# Fitting a helical minibinder to a Bacillales serine hydroxymethyltransferase

The surface that this minibinder covers is built mostly from helices. An exposed phenylalanine sits beside a short loop at one end, alanines and isoleucines line the middle, and a tryptophan, a tyrosine and an arginine cluster at the other end. The target is a Bacillales protein annotated as serine hydroxymethyltransferase, and the sequence may represent just one domain.

Target sequence: MFSFIKDPRLGISLPQLDLEWTQYNKETQQEILLKWEKIRGSIPDRIKELEEEINDKQAQLNDEADFERSCELNSEIAGHASVINDLWLWYRMNQHVSSSKIHS

The binder has 93 residues and meets this surface with two helices.

Starting design: DDEEDEEDEDDEDRIFRRKMRAAIRNFREISRLAREAQEELEEIEEAEEEGEATEEEEEFKEFIRRYLRILIQILESMLRQIRRLLEERRRRQ

All structures and binding effects described here are predicted by computation, not measured. Each candidate is made from the best design so far, called the reference, and compared with it. The starting design is the first reference.

## Candidate 1

The first change is leucine 85 to arginine, in binder helix 2, where the leucine rests against the target's Phe67.

The predicted effect is positive, and this candidate becomes the reference. Arg85 keeps the Phe67 contact and hydrogen bonds to the target's Ser70 and the backbone of Glu64 and Ala65. Its long side chain plausibly both covers the ring and reaches the loop. Elsewhere, binder Phe16, Asn26 and Met78 gain contacts that may contribute.

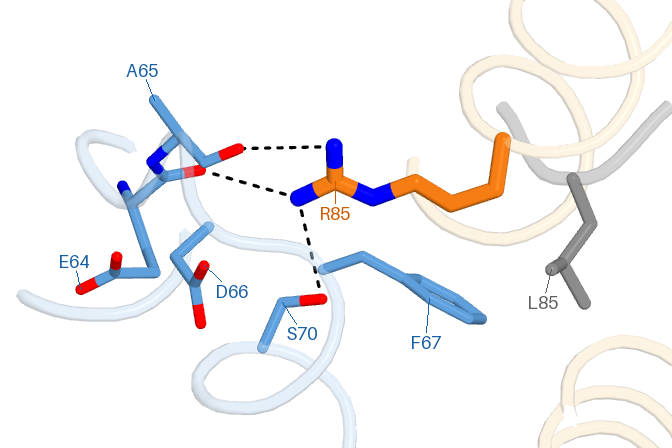
Leucine 85 to arginine, with the old side chain gray, the new one orange, and target residues, including Glu64, Ala65, Phe67 and Ser70, blue. Dashes in these pictures mark polar contacts in a single prediction; only those that persist from model to model count as bonds in the text.

## Candidate 2

Two changes come together: asparagine 26 to aspartate in helix 1 and isoleucine 64 to leucine in helix 2. The asparagine hydrogen bonds to target Asn74 and Ser75 and touches Ala78, while the isoleucine meets target Trp88.

The pair has a positive predicted effect, and both enter the reference. Asp26 lies against target Ser75 and Ala78 and bonds to the Ser75 backbone, whereas Leu64 makes no lasting contact. Neither change can be credited separately.

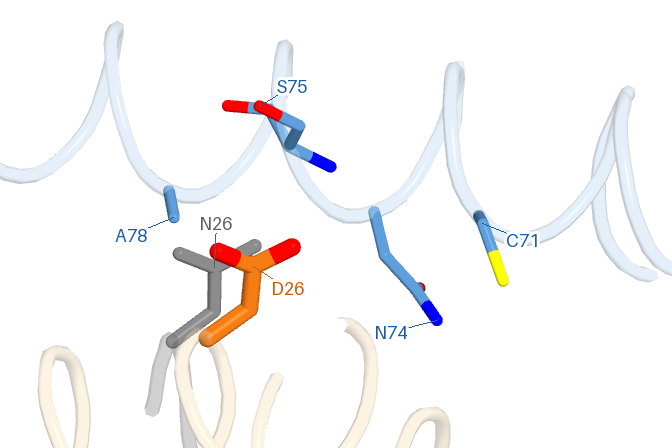
Asparagine 26 to aspartate, beside target Asn74, Ser75 and Ala78.

## Candidate 3

Changing glutamate 56 to threonine replaces a helix 2 residue that forms a salt bridge with target Arg40 and touches Gln95.

The predicted effect is neutral, so the reference stands. Thr56 keeps only the Gln95 contact, and binder Glu57 loses its bridge to target Arg92. These charge pairs seem to contribute little.

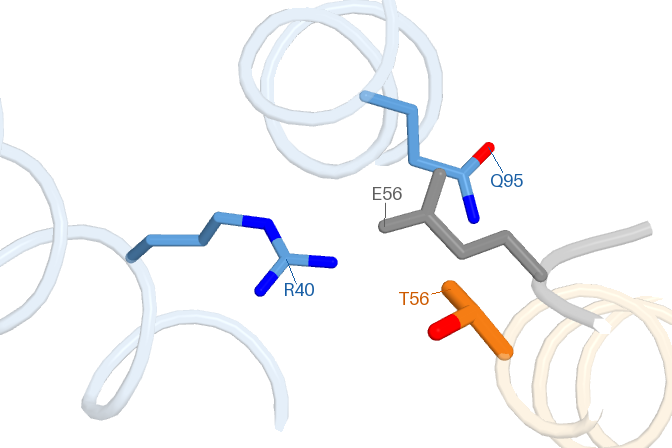
Glutamate 56 to threonine, near target Arg40 and Gln95.

## Candidate 4

This candidate combines phenylalanine 60 to lysine with arginine 85 to aspartate, both in helix 2. Phe60 covers target Trp88 and Arg92, while Arg85 holds the target's loop, Phe67 and Ser70.

The predicted effect is negative, and neither is kept. Lys60 retains only Trp88, and Asp85 only Phe67. Repulsion could act at either site, since lysine approaches an arginine and aspartate an acidic loop.

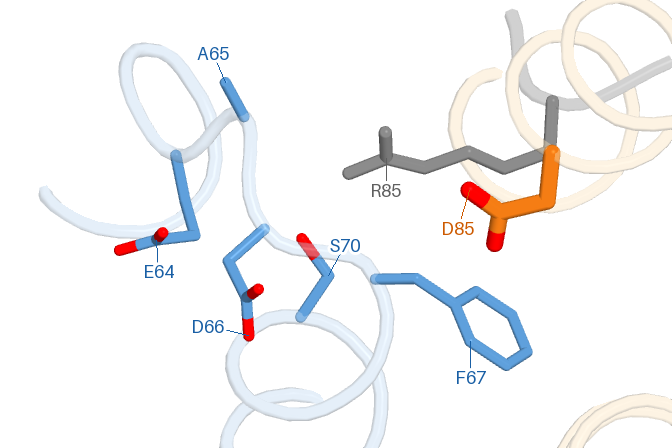
Arginine 85 to aspartate, with target Glu64 through Phe67 and Ser70.

## Candidate 5

Changing arginine 85 to leucine restores the starting residue, in place of one that hydrogen bonds to the target's loop and Ser70.

Here the predicted effect is neutral, and Arg85 stays. Leu85 touches only target Phe67, but binder Gln81 gains contacts with target Phe67 and Cys71, which may compensate. Arginine's earlier advantage appears to depend on the surrounding sequence.

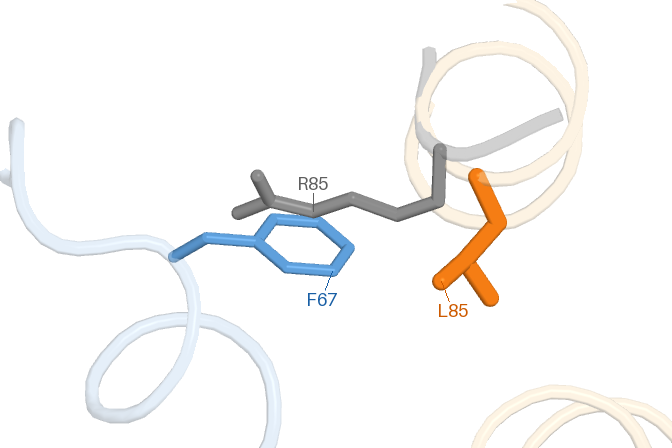
Arginine 85 to leucine at target Phe67, with the old binder superimposed on the new pose.

## Candidate 6

In helix 1, the change is leucine 33 to glutamine. The leucine nestles against target Ala81, Ser82 and Asn85.

The predicted effect is strongly negative, so Leu33 remains. Gln33 finds no stable partner, and binder Asp26, Tyr67 and Arg85 each lose a hydrogen bond to the target backbone. A nonpolar side chain on this shallow patch probably helps seat the whole binder.

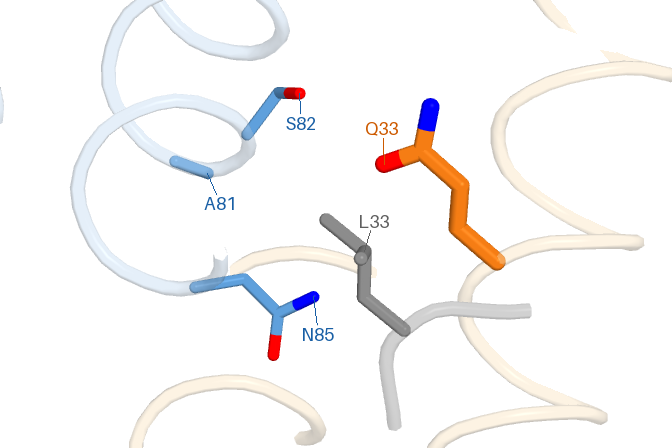
Leucine 33 to glutamine, facing target Ala81, Ser82 and Asn85.

## Candidate 7

Next comes tyrosine 67 to asparagine, in helix 2. The tyrosine lies across target Ile84 and Asn85 and hydrogen bonds to the Ala81 backbone.

The change has a negative predicted effect and is dropped. Asn67 only grazes Ile84. Although it can form hydrogen bonds, it is probably too short to reach the tyrosine's partner.

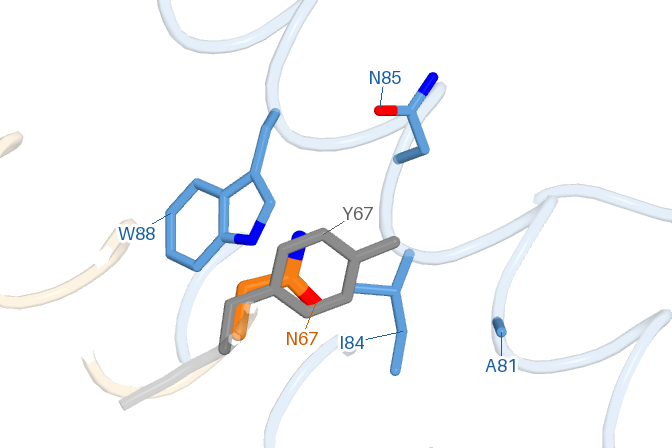
Tyrosine 67 to asparagine, among target Ala81, Ile84, Asn85 and Trp88.

## Candidate 8

Changing tyrosine 67 to threonine puts a small, branched residue where the tyrosine meets target Ala81, Ile84 and Asn85.

A large negative effect is predicted, and the reference is unchanged. Thr67 scarcely reaches Ile84, and binder Phe63 loses that residue while gaining target Pro44. Lost reach is again the likely cause, though the contacts do not clearly explain why threonine fares worse than asparagine.

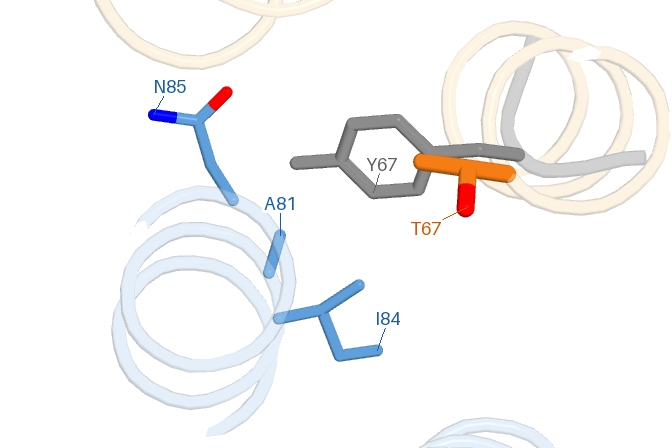
Tyrosine 67 to threonine, beside target Ala81, Ile84 and Asn85.

## Candidate 9

The change is methionine 78 to glutamine, at a helix 2 position that leans on target Asn74.

The predicted effect is neutral, leaving Met78 in place. Gln78 merely brushes Asn74, which suggests that this contact carries little weight.

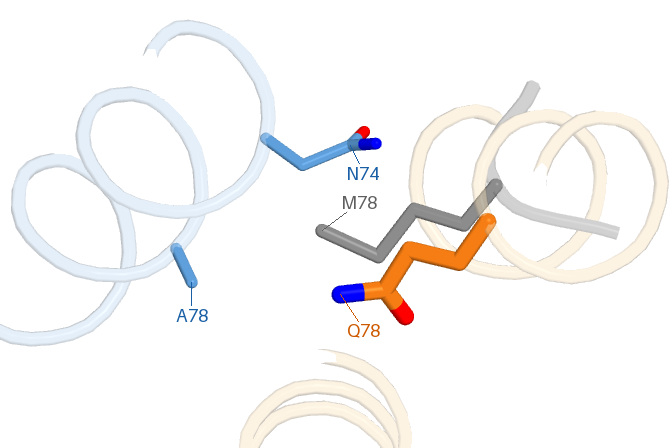
Methionine 78 to glutamine, near target Asn74 and Ala78.

## Candidate 10

Changing phenylalanine 63 to isoleucine replaces a helix 2 ring that contacts target Ile47, Ile84 and Trp88.

The predicted effect is positive, giving a new reference. Ile63 rests on target Pro44 instead. Binder Glu36, Ile44 and Phe60 gain contacts with target Asn85, Arg92 and Tyr91, respectively, although binder Asp26 loses its hydrogen bond. The smaller side chain may let both helices settle more closely at this end.

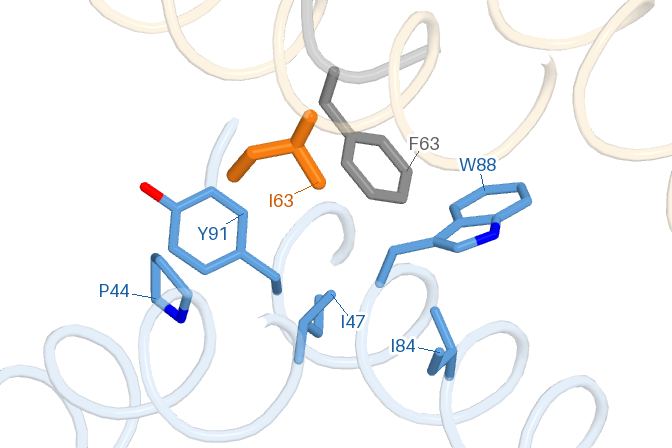
Phenylalanine 63 to isoleucine, among target Pro44, Ile47, Ile84, Trp88 and Tyr91.

## Candidate 11

Isoleucine 30 to valine, in helix 1, is paired with phenylalanine 60 to methionine. Ile30 touches target Ala78, and Phe60 now spans target Trp88, Tyr91 and Arg92.

Their combined predicted effect is neutral, and neither is adopted. Both new residues keep the old partners, while nearby contacts rearrange. Similar nonpolar side chains apparently serve about equally well.

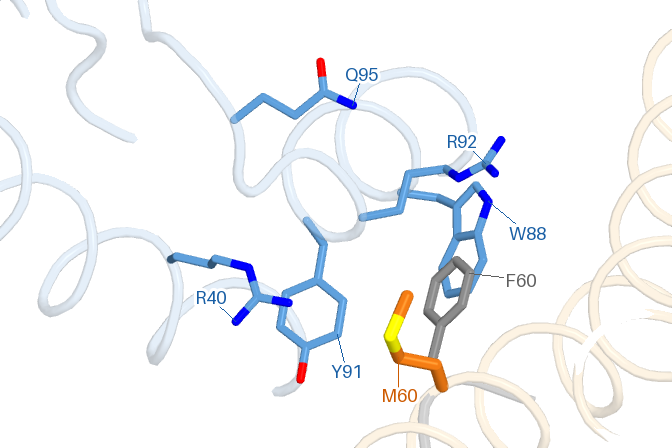
Phenylalanine 60 to methionine, against target Trp88, Tyr91 and Arg92.

## Candidate 12

Changing glutamate 36 to serine shortens a helix 1 residue that hydrogen bonds to target Asn85.

The prediction is neutral, so Glu36 stays. Ser36 makes only glancing contact with target Asn85 and Trp88. The hydrogen bond looks dispensable, perhaps because water can satisfy the same groups.

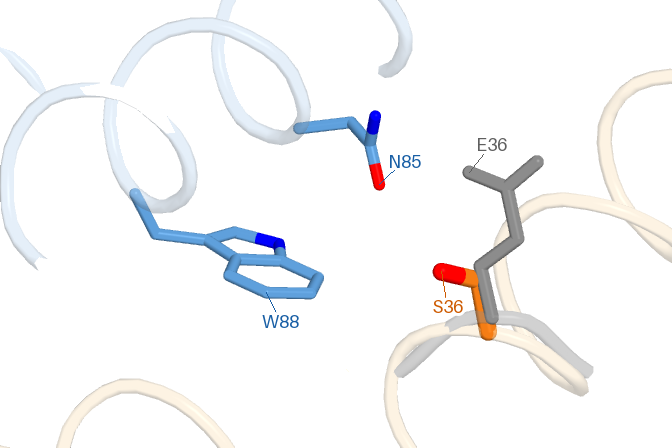
Glutamate 36 to serine, near target Asn85 and Trp88.

## Candidate 13

In the middle of helix 2, the change is isoleucine 74 to alanine. The isoleucine sits against target Ile54 and Ile77.

The predicted effect is negative, and Ile74 is retained. Ala74 hardly reaches target Gln58 and Ile77, and binder Lys19 and Arg85 lose polar contacts farther along. A methyl group probably leaves this hydrophobic patch underfilled.

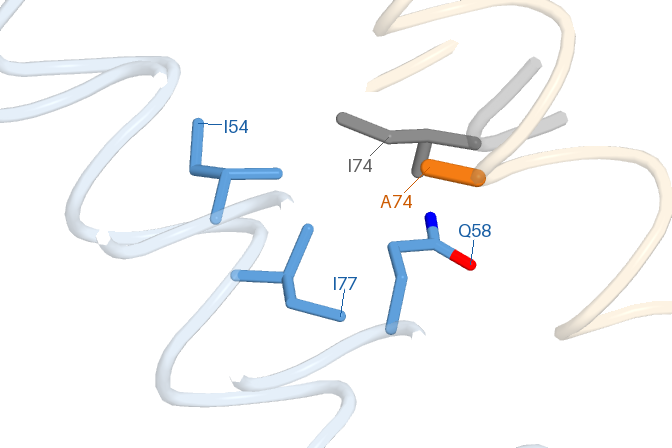
Isoleucine 74 to alanine, facing target Ile54, Gln58 and Ile77.

## Candidate 14

This candidate changes glutamate 56 to serine. In the current reference, the glutamate only skims target Arg40 and Gln95.

With a neutral predicted effect, the reference holds. Ser56 hydrogen bonds to Gln95, but like threonine it makes little difference, as might be expected at the rim of an interface.

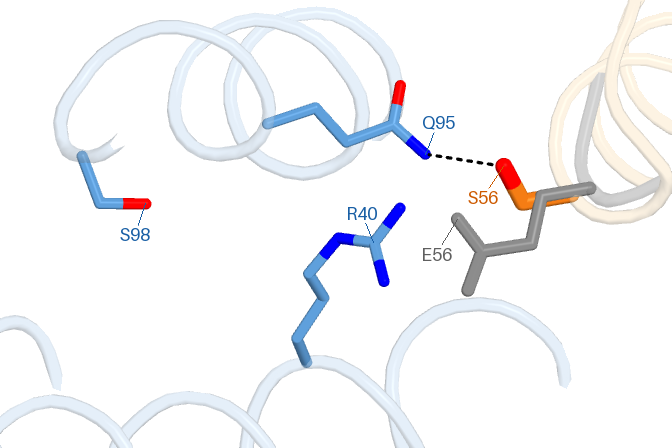
Glutamate 56 to serine, near target Arg40, Gln95 and Ser98.

## Candidate 15

Changing phenylalanine 60 to tryptophan enlarges the ring that lies on target Trp88, Tyr91 and Arg92.

The predicted effect is strongly negative, so Phe60 stays. Trp60 keeps those partners and adds target Gln95, but binder Glu36 loses target Asn85, and binder Ile44 and Glu57 lose Arg92. Candidate 11 tolerates the same losses, so they do not explain the result. The larger ring may simply fit poorly.

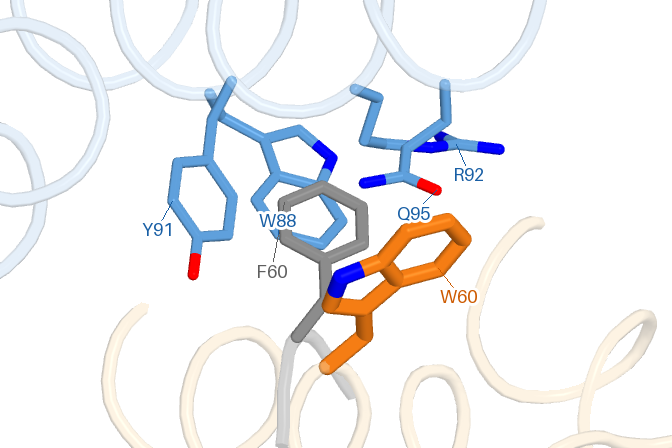
Phenylalanine 60 to tryptophan, with target Trp88, Tyr91, Arg92 and Gln95.

## Candidate 16

The change is tyrosine 67 to tryptophan. The tyrosine bonds to the target's Ala81 backbone and now contacts Trp88 as well as Ile84 and Asn85.

A negative effect is predicted, and Tyr67 remains. Trp67 presses against Ala81 and Ile84 without the hydrogen bond. Taken with the smaller replacements, this suggests that the site favors tyrosine's combination of ring shape and hydroxyl position.

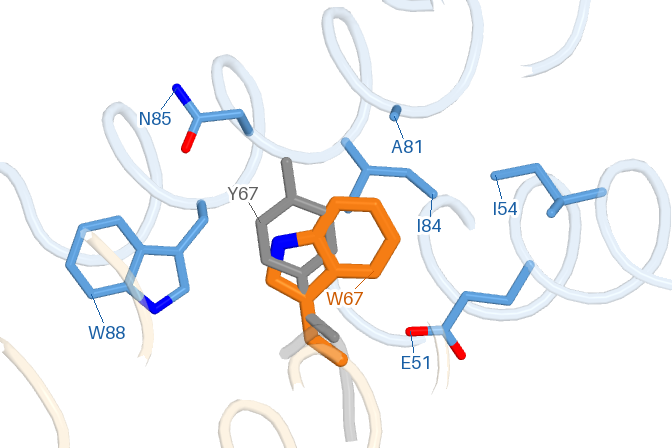
Tyrosine 67 to tryptophan, among target Ala81, Ile84, Asn85 and Trp88.

## Candidate 17

Lysine 19 to tyrosine, in helix 1, accompanies arginine 85 to leucine. Lys19 touches target Phe67 and Cys71 and forms a salt bridge with Glu68, while Arg85 bonds to the target's loop and Ser70.

Together they have a neutral predicted effect, and neither is carried forward. Tyr19 keeps the lysine's neighbors and hydrogen bonds to Glu68, while Leu85 keeps only Phe67. New bonds from binder Arg18 to target Glu68 and from binder Arg84 to the target's Ala65 backbone may offset the losses.

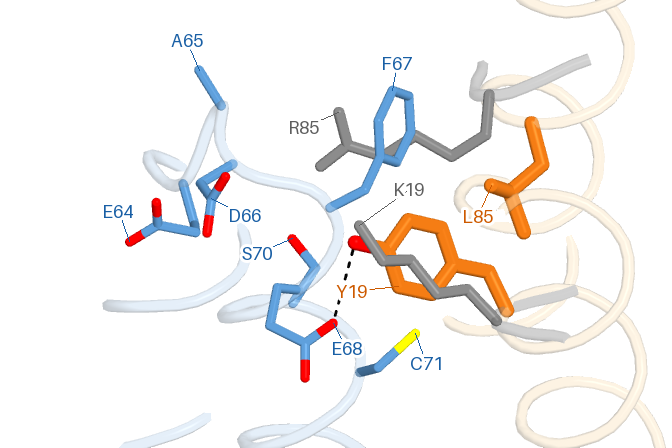
Lysine 19 to tyrosine and arginine 85 to leucine, around target Glu64 through Glu68, Ser70 and Cys71.

## Candidate 18

Changing serine 77 to glutamine lengthens a helix 2 residue that hydrogen bonds to target Gln58.

The predicted effect is neutral, and Ser77 is kept. Gln77 bonds to target Gln58 and Asn62 and touches Leu61. The cost of ordering a flexible side chain may cancel the value of these added contacts.

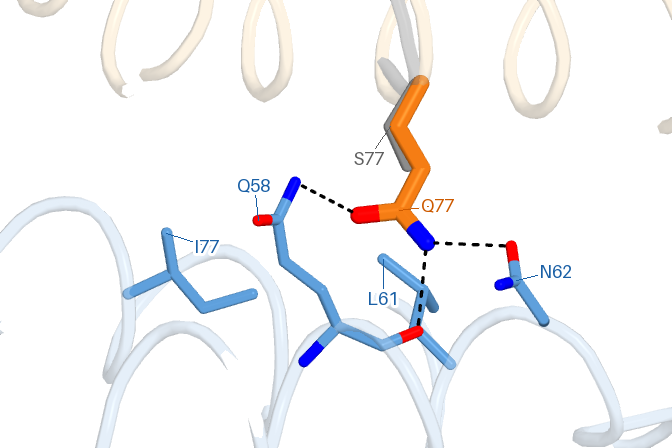
Serine 77 to glutamine, beside target Gln58, Leu61 and Asn62.

## Candidate 19

In helix 2, isoleucine 70 to histidine replaces a residue resting on target Glu51.

This change is predicted to be neutral and is not adopted. His70 keeps that contact and hydrogen bonds to target Asn55, while binder Lys19 and Ile44 lose interactions elsewhere. Gains and losses may roughly balance.

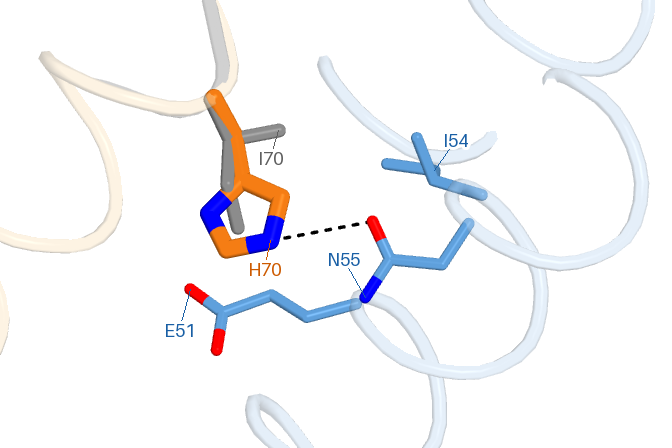
Isoleucine 70 to histidine, near target Glu51, Ile54 and Asn55.

## The resulting design

The best design is candidate 10. It carries asparagine 26 to aspartate, phenylalanine 63 to isoleucine, isoleucine 64 to leucine and leucine 85 to arginine. Relative to the start, the predicted effect is strongly positive, and the interface is modelled with confidence.

Final design: DDEEDEEDEDDEDRIFRRKMRAAIRDFREISRLAREAQEELEEIEEAEEEGEATEEEEEFKEILRRYLRILIQILESMLRQIRRRLEERRRRQ

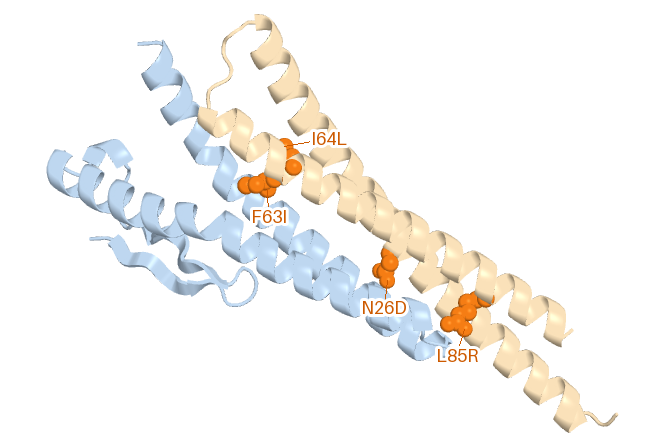
The whole final complex, with the target pale blue, the binder pale orange, and side chains that differ from the start as orange spheres.

## What this target wants from a binder

The predictions favor a well-filled center. Binder Leu33 covers the shallow patch around target Ala81, binder Tyr67 supplies both a ring and a bond to the target backbone, and binder Ile74 meets target Ile54 and Ile77. Glutamine at 33, alanine at 74, and asparagine, threonine or tryptophan at 67 are all disfavored.

Near target Trp88, moderate nonpolar bulk is preferred. Binder position 63 does better with isoleucine than phenylalanine. Position 60 accepts phenylalanine, or methionine alongside Val30, but fares badly with tryptophan.

Beside the target's acidic loop, the predictions support arginine at binder position 85, with leucine comparable in later designs. They disfavor aspartate there combined with lysine at 60. Binder positions 36, 56, 70, 77 and 78 tolerate the changes tried, and new hydrogen bonds at 56, 70 and 77 bring no predicted gain. On this surface, the predictions favor side chains that fit over those that merely add contacts.